# A minibinder for a SnoaL-like polyketide cyclase family protein

The binder covers a surface of helices and loops on its target, a SnoaL-like polyketide cyclase family protein from Favolaschia claudopus. The helices present nonpolar and charged side chains, while the loops contribute histidines and other mostly polar residues.

Target sequence: MRTSASTLFSVLALAIGLVESASSQTIPKGVPCKVHHASPRTQKAIFEAYVKAMYIEKNIPKAFNNVVAADYIQHNPAGPDGFDAAYVGLSQLLANPELEVQILHLAFEAPYGWVHLRMDGFQPNATAGLDLYRMNGTCFQEHWDVLQERPATALNDHPLF

Starting binder, 82 residues: RKLTDEEKAEVGDRFVDAGEEKKRSNSDDDSEFVAAVREVFESVMDDDDIDDDDKEWARDLLRLFFNLYGGDEEELEELLKR

Folding the sequences together gives this model.
């Protein structure tokens, strides 16, 4: 593999380059959420505001600071546990101007919240996503997701969405 | 004294009410939001009988709602000096 000035784009855009950039960039340190009591109504309000900040505004400091727990549990095998890993990783992902995120559906039944997503610019083909969150009091404590890219060899004409 | 879970829920409901009103108004001016949350926050902080742990709870709730619903960071810092 040859590296030159003209190939900076391809090397630095790789996942390894993103990790290196994150470790060398001055990303402001986040402020984890301290768990406090919250009624189901309060949790729903926090969830809906989080969804706007995270998916519509793509503003990770707003979505995470004082919102996501320090010991955030990550079930997506592509990411480690913890506030810091999610904060840095999502900041890098959502900074991509080609990434388009569309909320298709959302639901909240305390302490769980679901967001059904369409993502474009994440993979070669449109990706359907489902994010599941568990809240612990005022904080987001746990995250799961399922991601599906539409295959080139689809057997029907219906979109994933 | 410590706040009960019911008292904390009532405080939380007032913060939620302020946030919902800001969403409904769809206004770039957040002065009504800040005024509403200030009133709630001060109702806890100005009560000398409430213990320090619950006052810290109120500070964290204020930080959370300012972060999510918007509000000037300088105004948040001024409120937190209480």
């Amino acid at each position: 593999m040859r590296t030159s000035a003209s190939t900076l784009f391809s090397v630095l855009a790789l996942a390894i380059g993103l990790v290196e950039s994150a470790s060398s960039q001055t990303i402001p340190k986040g402020v984890p959420c301290k768990v406090h009591h919250a009624s189901p109504r309060t949790q729903k309000a926090i969830f809906e505001a989080y969804v706007k900040a995270m998916y519509i505004e793509k503003n990770i400091p707003k979505a995470f600071n004082n919102v996501v727990a320090a010991d955030y549990i990550q079930h997506n095998p592509a990411g480690p546990d913890g506030f810091d890993a999610a904060y840095v990783g999502l900041s890098q992902l959502l900074a991509n101007p080609e990434l388009e995120v569309q909320i298709l559906h959302l639901a909240f039944e305390a302490p769980y919240g679901w967001v059904h997503l369409r993502m474009d610019g994440f993979q070669p083909n449109a990706t359907a996503g489902l994010d599941l969150y568990r809240m612990n009091g005022t904080c987001f404590q746990e995250h799961w997701d399922v991601l599906q890219e539409r295959p080139a060899t689809a057997l029907n004409d219906h979109p994933l969405f | 004294r410590k706040l009960t879970d019911e008292e904390k829920a009532e405080v939380g409901d007032r913060f939620v009410d302020a946030g919902e009103e800001k969403k409904r108004s769809n206004s770039d001016d957040d002065s009504e939001f800040v005024a509403a949350v200030r009133e709630v926050f001060e109702s806890v902080m100005d009560d000398d009988d409430i213990d320090d742990d619950d006052k810290e709870w109120a500070r964290d709730l204020l930080r959370l709602f300012f972060n999510l619903y918007g509000g000037d960071e300088e105004e948040l810092e001024e409120l937190l000096k209480r």

Binder helix 1 runs past target His37, Arg41 and Glu48, and helix 3 meets target His36, Ile46, Ala49 and Asn66. All structures and outcomes here are computed predictions, untested by experiment. Each candidate mutates the working design, the best binder so far.

## Leucine 64 to lysine, tyrosine 69 to aspartate

Binder Leu64 rests against target Ile46 and Thr138, and binder Tyr69 against target Ala49. Introduced together, lysine and aspartate are a predicted setback for binding and are dropped. The lysine hydrogen-bonds to the target's Asn66 backbone but leaves Ile46, and the aspartate finds no lasting partner. Lost nonpolar contact at either position may be responsible.

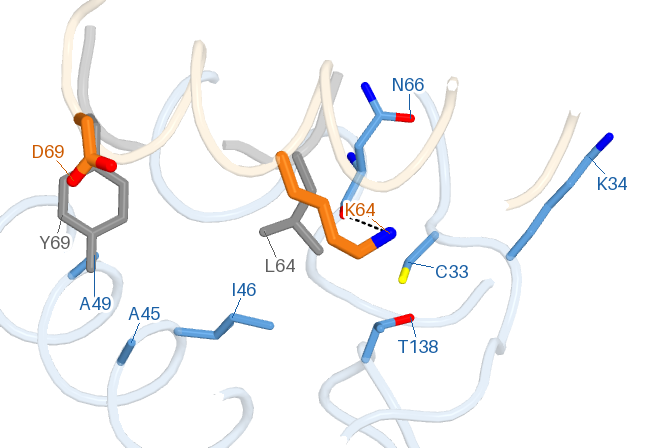
Leucine 64 to lysine and tyrosine 69 to aspartate, with old side chains gray, new ones orange, and target residues including Ile46, Ala49 and Asn66 blue. Each close-up shows one of several predicted models, with close polar atoms joined by dashes; the discussion ignores those that don't recur across predictions.

## Asparagine 67 to histidine

Binder Asn67 hydrogen-bonds to the backbone of target Lys62 and Asn65. Histidine has essentially no effect on predicted binding, so asparagine stays. The histidine keeps those bonds and reaches the target's Pro61 backbone, while binder Tyr69 leaves target Ala49. Either polar side chain seems adequate.

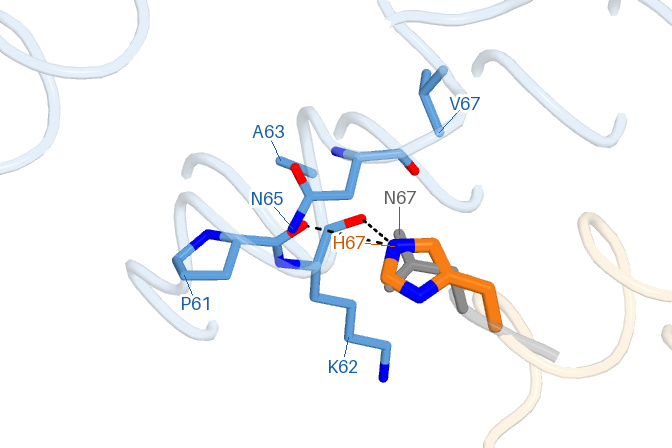
Asparagine 67 to histidine, beside target Pro61, Lys62 and Asn65.

## Aspartate 60 to serine

Binder Asp60 lies against target His36 and hydrogen-bonds to it. For serine, the computed call is no difference, and aspartate remains. Serine makes no persistent contact, suggesting that this bond is dispensable.

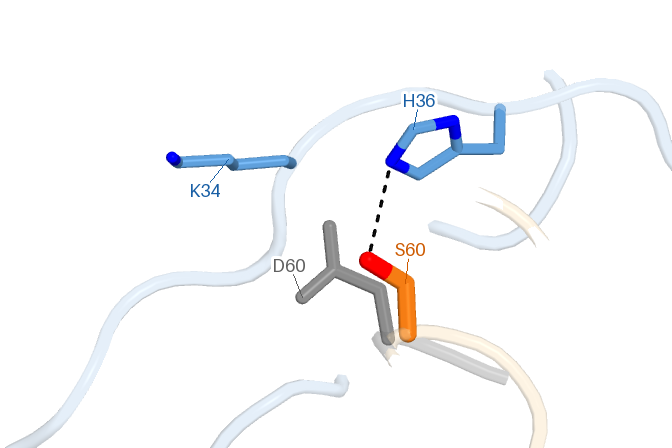
Aspartate 60 to serine, near target Lys34 and His36.

## Leucine 68 to phenylalanine

Binder Leu68 touches target Ile46, Ala49 and Val67. The phenylalanine candidate gives a large gain in predicted affinity and becomes the working design. Its ring keeps target Ala49 and Val67 and trades Ile46 for Tyr50 and Lys62. It probably fills this largely nonpolar patch better, outweighing losses such as binder Lys23's salt bridge to target Glu48.

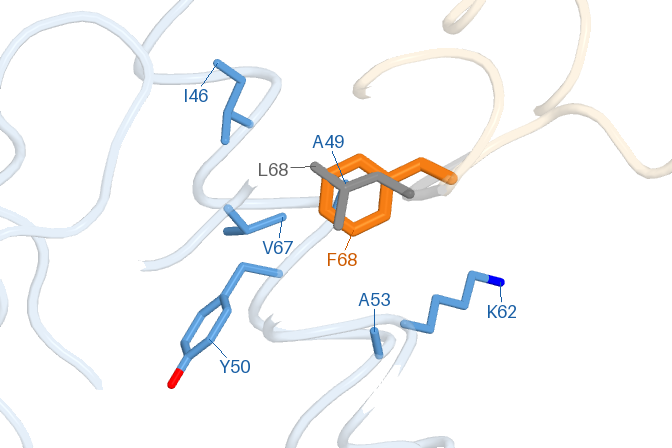
Leucine 68 to phenylalanine, among target Ala49, Tyr50, Lys62 and Val67.

## Glutamate 56 to histidine

Binder Glu56 only grazes target Lys34 and His36. Compared with the working design, the histidine candidate shows no real change in predicted affinity and is set aside. Binder Lys23 regains its salt bridge, but the new histidine merely brushes target His36, so the position appears peripheral.

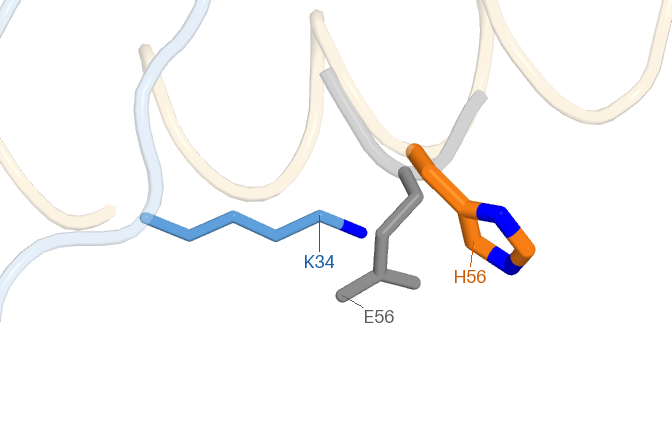
Glutamate 56 to histidine, near target Lys34.

## Leucine 64 to asparagine, phenylalanine 68 to proline

Binder Leu64 contacts target Ile46 and Val67, while binder Phe68 covers the patch around target Tyr50. Grafting on asparagine and proline greatly loosens the modelled grip, and both are discarded. Asparagine exchanges its packing for a hydrogen bond to the target's Asn66 backbone, and proline retains only target Ala49. Lost packing and proline's strain on the helix could both contribute.

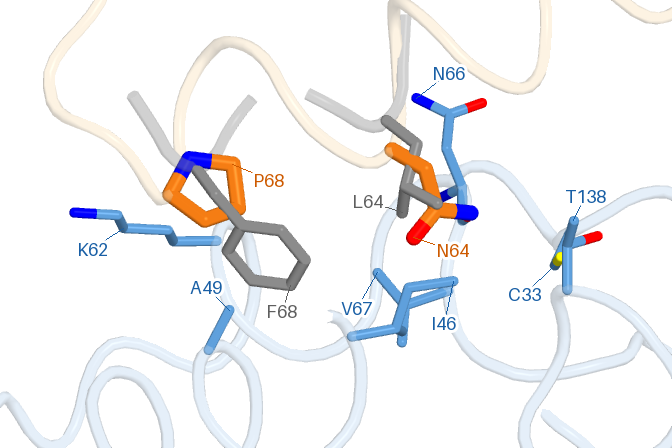
Leucine 64 to asparagine and phenylalanine 68 to proline, with target Ile46, Ala49 and Asn66.

## Aspartate 17 to tyrosine

Binder Asp17 forms a salt bridge with target Arg41. Introduced here, tyrosine is a major setback for predicted binding and is rejected. The candidate cannot be placed reliably on the target, so its contacts are unknown, though removing the arginine's charge partner is a plausible cause.

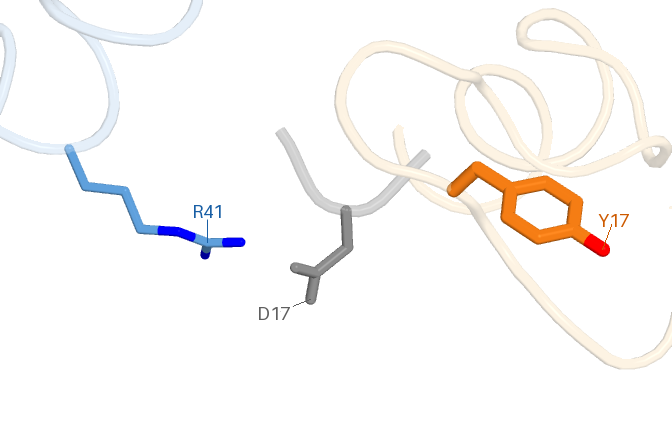
Aspartate 17 to tyrosine, overlaid on the earlier design's pose beside target Arg41.

## Tryptophan 57 to leucine

Binder Trp57 leans on target His36 and hydrogen-bonds to the target's His37 backbone. Leucine improves predicted binding and is carried forward. It keeps only the His36 contact, while binder Asp13 trades its salt bridge with target Arg41 for hydrogen bonds to target Ser39, Arg41 and Thr42. The smaller side chain may let helix 1 settle differently.

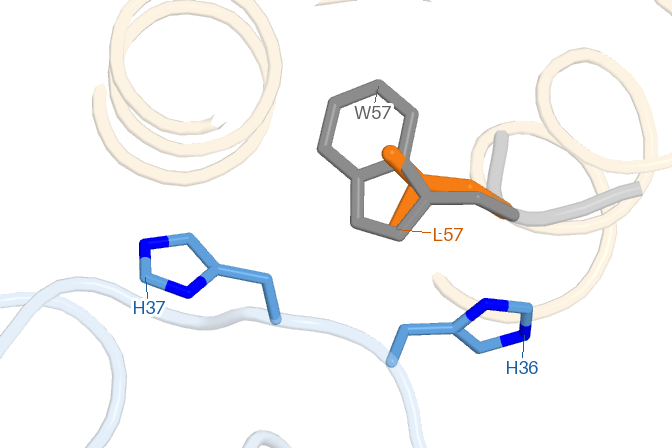
Tryptophan 57 to leucine, beside target His36 and His37.

## Aspartate 53 to glutamate

Binder Asp53 scarcely reaches target His36. Glutamate is computed to make no difference, so aspartate stays. The longer side chain has no stable partner, consistent with a position at the interface's edge.

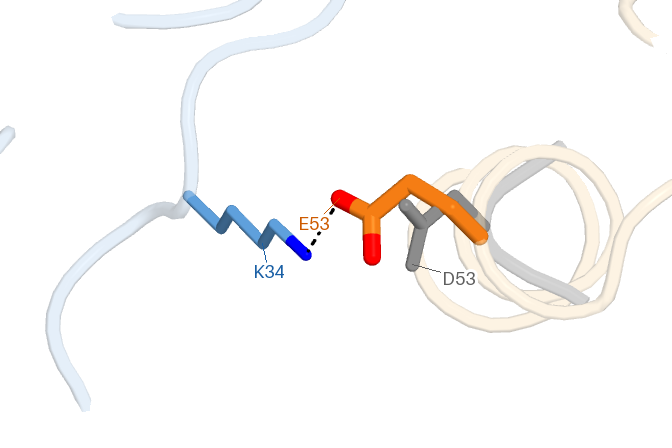
Aspartate 53 to glutamate, near target Lys34.

## Aspartate 13 to leucine, leucine 64 to tyrosine

Binder Asp13 hydrogen-bonds to target Ser39, Arg41 and Thr42, and binder Leu64 touches target Ile46. The double mutation brings a large loss of predicted affinity and is dropped. No trustworthy arrangement of the complex emerges. Leucine cannot make side-chain hydrogen bonds and tyrosine may be too bulky, but their effects cannot be separated.

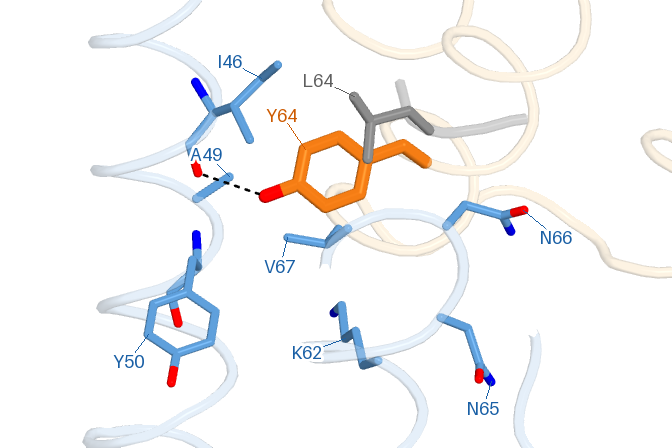
Leucine 64 to tyrosine, with target Ile46, Asn66 and Val67.

## Arginine 63 to proline

Binder Arg63 makes glancing contact with target Asn66. Against the working design, the proline candidate shows lower predicted affinity and is not kept. Proline has no sustained target contact, and binder Asn67 loses its bond to the target's Lys62 backbone. Lacking an amide hydrogen, proline probably disturbs helix 3.

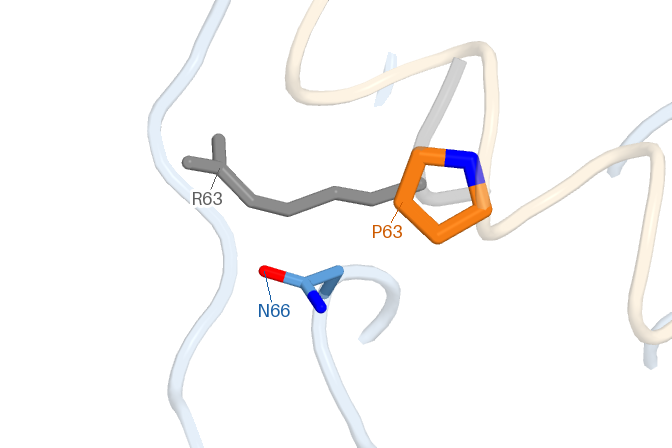
Arginine 63 to proline, beside target Asn66.

## Valine 16 to tyrosine

Binder Val16 nestles against target Arg41, Thr42 and Ala45. Installing tyrosine sharply loosens the predicted grip, so valine stays. The ring loses target Thr42, and binder Glu20 gives up a salt bridge with target Arg41 and sits near the like-charged target Glu48. The site may be too tight for a ring.

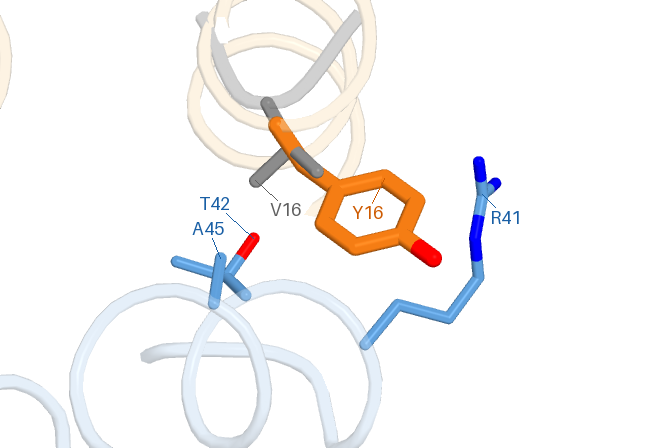
Valine 16 to tyrosine, with target Arg41, Thr42 and Ala45.

## Aspartate 60 to tyrosine

Binder Asp60 still hydrogen-bonds to target His36. Placed here, tyrosine is a setback for modelled binding and is discarded. The binder shifts, with the ring lying against target Asn66 and Val67. Since serine gives up the same bond harmlessly, bulk is the likelier problem.

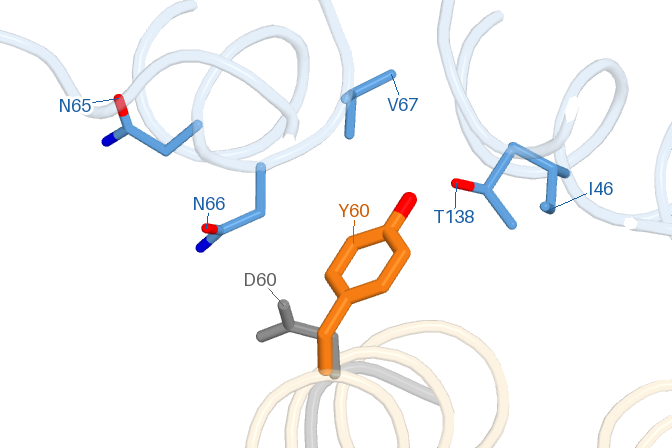
Aspartate 60 to tyrosine near target Asn66 and Val67, with the old binder overlaid on the new pose.

## Leucine 57 to tyrosine, phenylalanine 68 to arginine

Binder Leu57 touches target His36, and binder Phe68 meets target Ala49, Tyr50, Lys62 and Val67. Together the mutations greatly weaken predicted binding, and neither is retained. Tyrosine contacts target His36 and Thr138. Arginine keeps only Ala49 from the old patch and, despite a backbone hydrogen bond to target Lys52, brings like charges together there. Lost packing and repulsion are plausible causes, although the tyrosine may contribute.

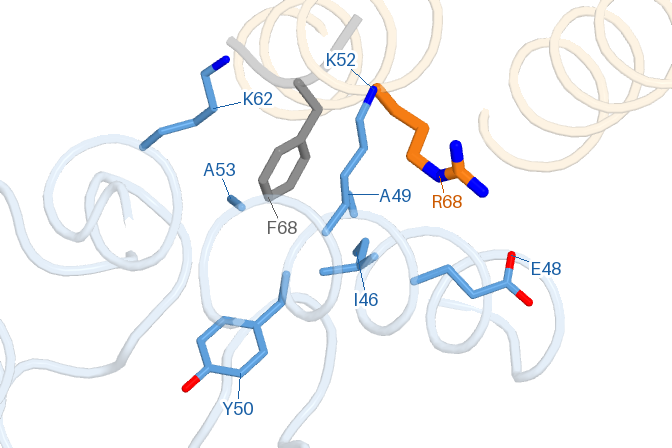
Phenylalanine 68 to arginine, with target Ala49, Tyr50 and Lys52.

## Valine 16 to glutamine

Binder Val16 sits against target Arg41, Thr42 and Ala45. For glutamine, the computed call is far worse, and valine remains. Glutamine hydrogen-bonds to target Arg41 but, like tyrosine, loses Thr42. A compact nonpolar fit seems to matter more than the added bond.

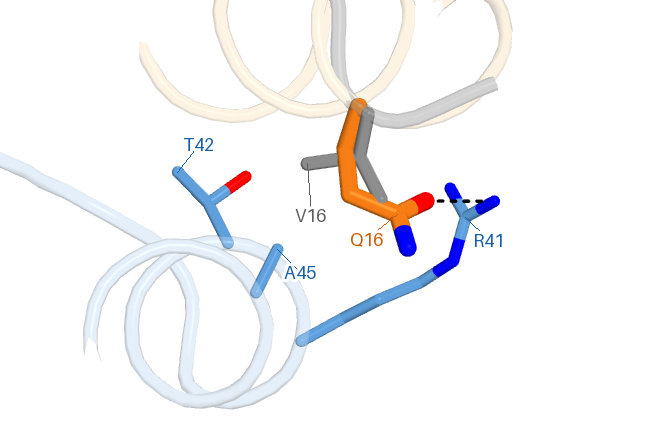
Valine 16 to glutamine, with target Arg41, Thr42 and Ala45.

## Alanine 9 to aspartate, leucine 64 to isoleucine

Binder Ala9 touches target Ser39, and binder Leu64 touches target Ile46. This candidate gains predicted affinity, and both mutations are kept. Aspartate adds a hydrogen bond to target His37, while isoleucine extends its packing to target Asn66 and Val67. Binder Phe65 now meets target Ala45, and binder Asp13 exchanges its bonds to target Ser39 and Thr42 for the Arg41 salt bridge. Either mutation, or both, could explain the gain.

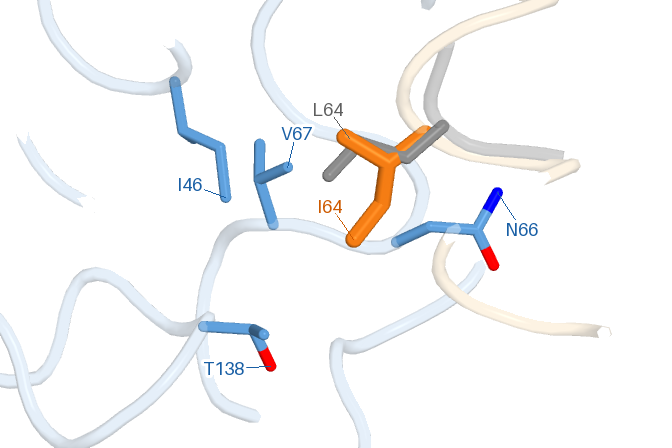
Leucine 64 to isoleucine, among target Ile46, Asn66, Val67 and Thr138.

## What this target wants from a binder

The best design carries alanine 9 to aspartate, tryptophan 57 to leucine, leucine 64 to isoleucine and leucine 68 to phenylalanine. It is predicted to bind far better than the starting binder, with a confidently modelled interface.

Final binder: RKLTDEEKDEVGDRFVDAGEEKKRSNSDDDSEFVAAVREVFESVMDDDDIDDDDKELARDLLRIFFNFYGGDEEELEELLKR

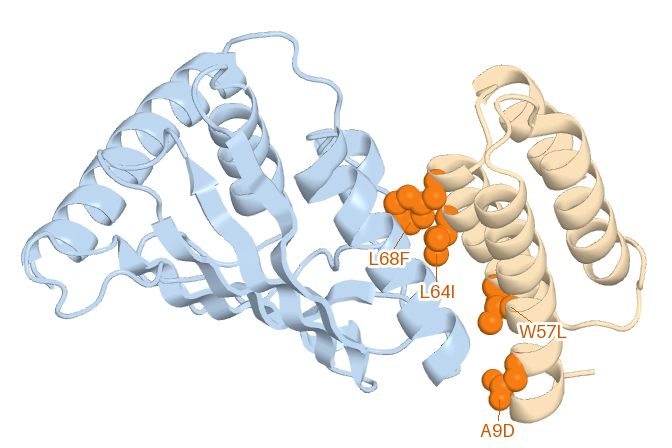
The final complex, with the target pale blue, the binder pale orange, and side chains that differ from the start as orange spheres.

On binder helix 3, the predictions favor nonpolar packing. The clearest case is phenylalanine at 68, against target Ala49, Tyr50, Ala53, Lys62 and Val67. Leucine is preferred to tryptophan at 57, beside target His36. A branched aliphatic residue appears to suit 64, over target Ile46, though every mutation there comes paired with another.

On binder helix 1, they favor compact valine at 16, against target Thr42 and Ala45, and aspartate at 17, facing target Arg41. Aspartates at 9 and 13 suit target His37 and Arg41, although neither is tested alone.

Binder positions 53, 56, 60 and 67 tolerate the modest polar swaps tried. The predictions argue against larger residues at 16, tyrosine at 17 or 60, and proline within helix 3. Less directly, they also discourage charged or polar replacements at 64 and 68, even those that add a hydrogen bond.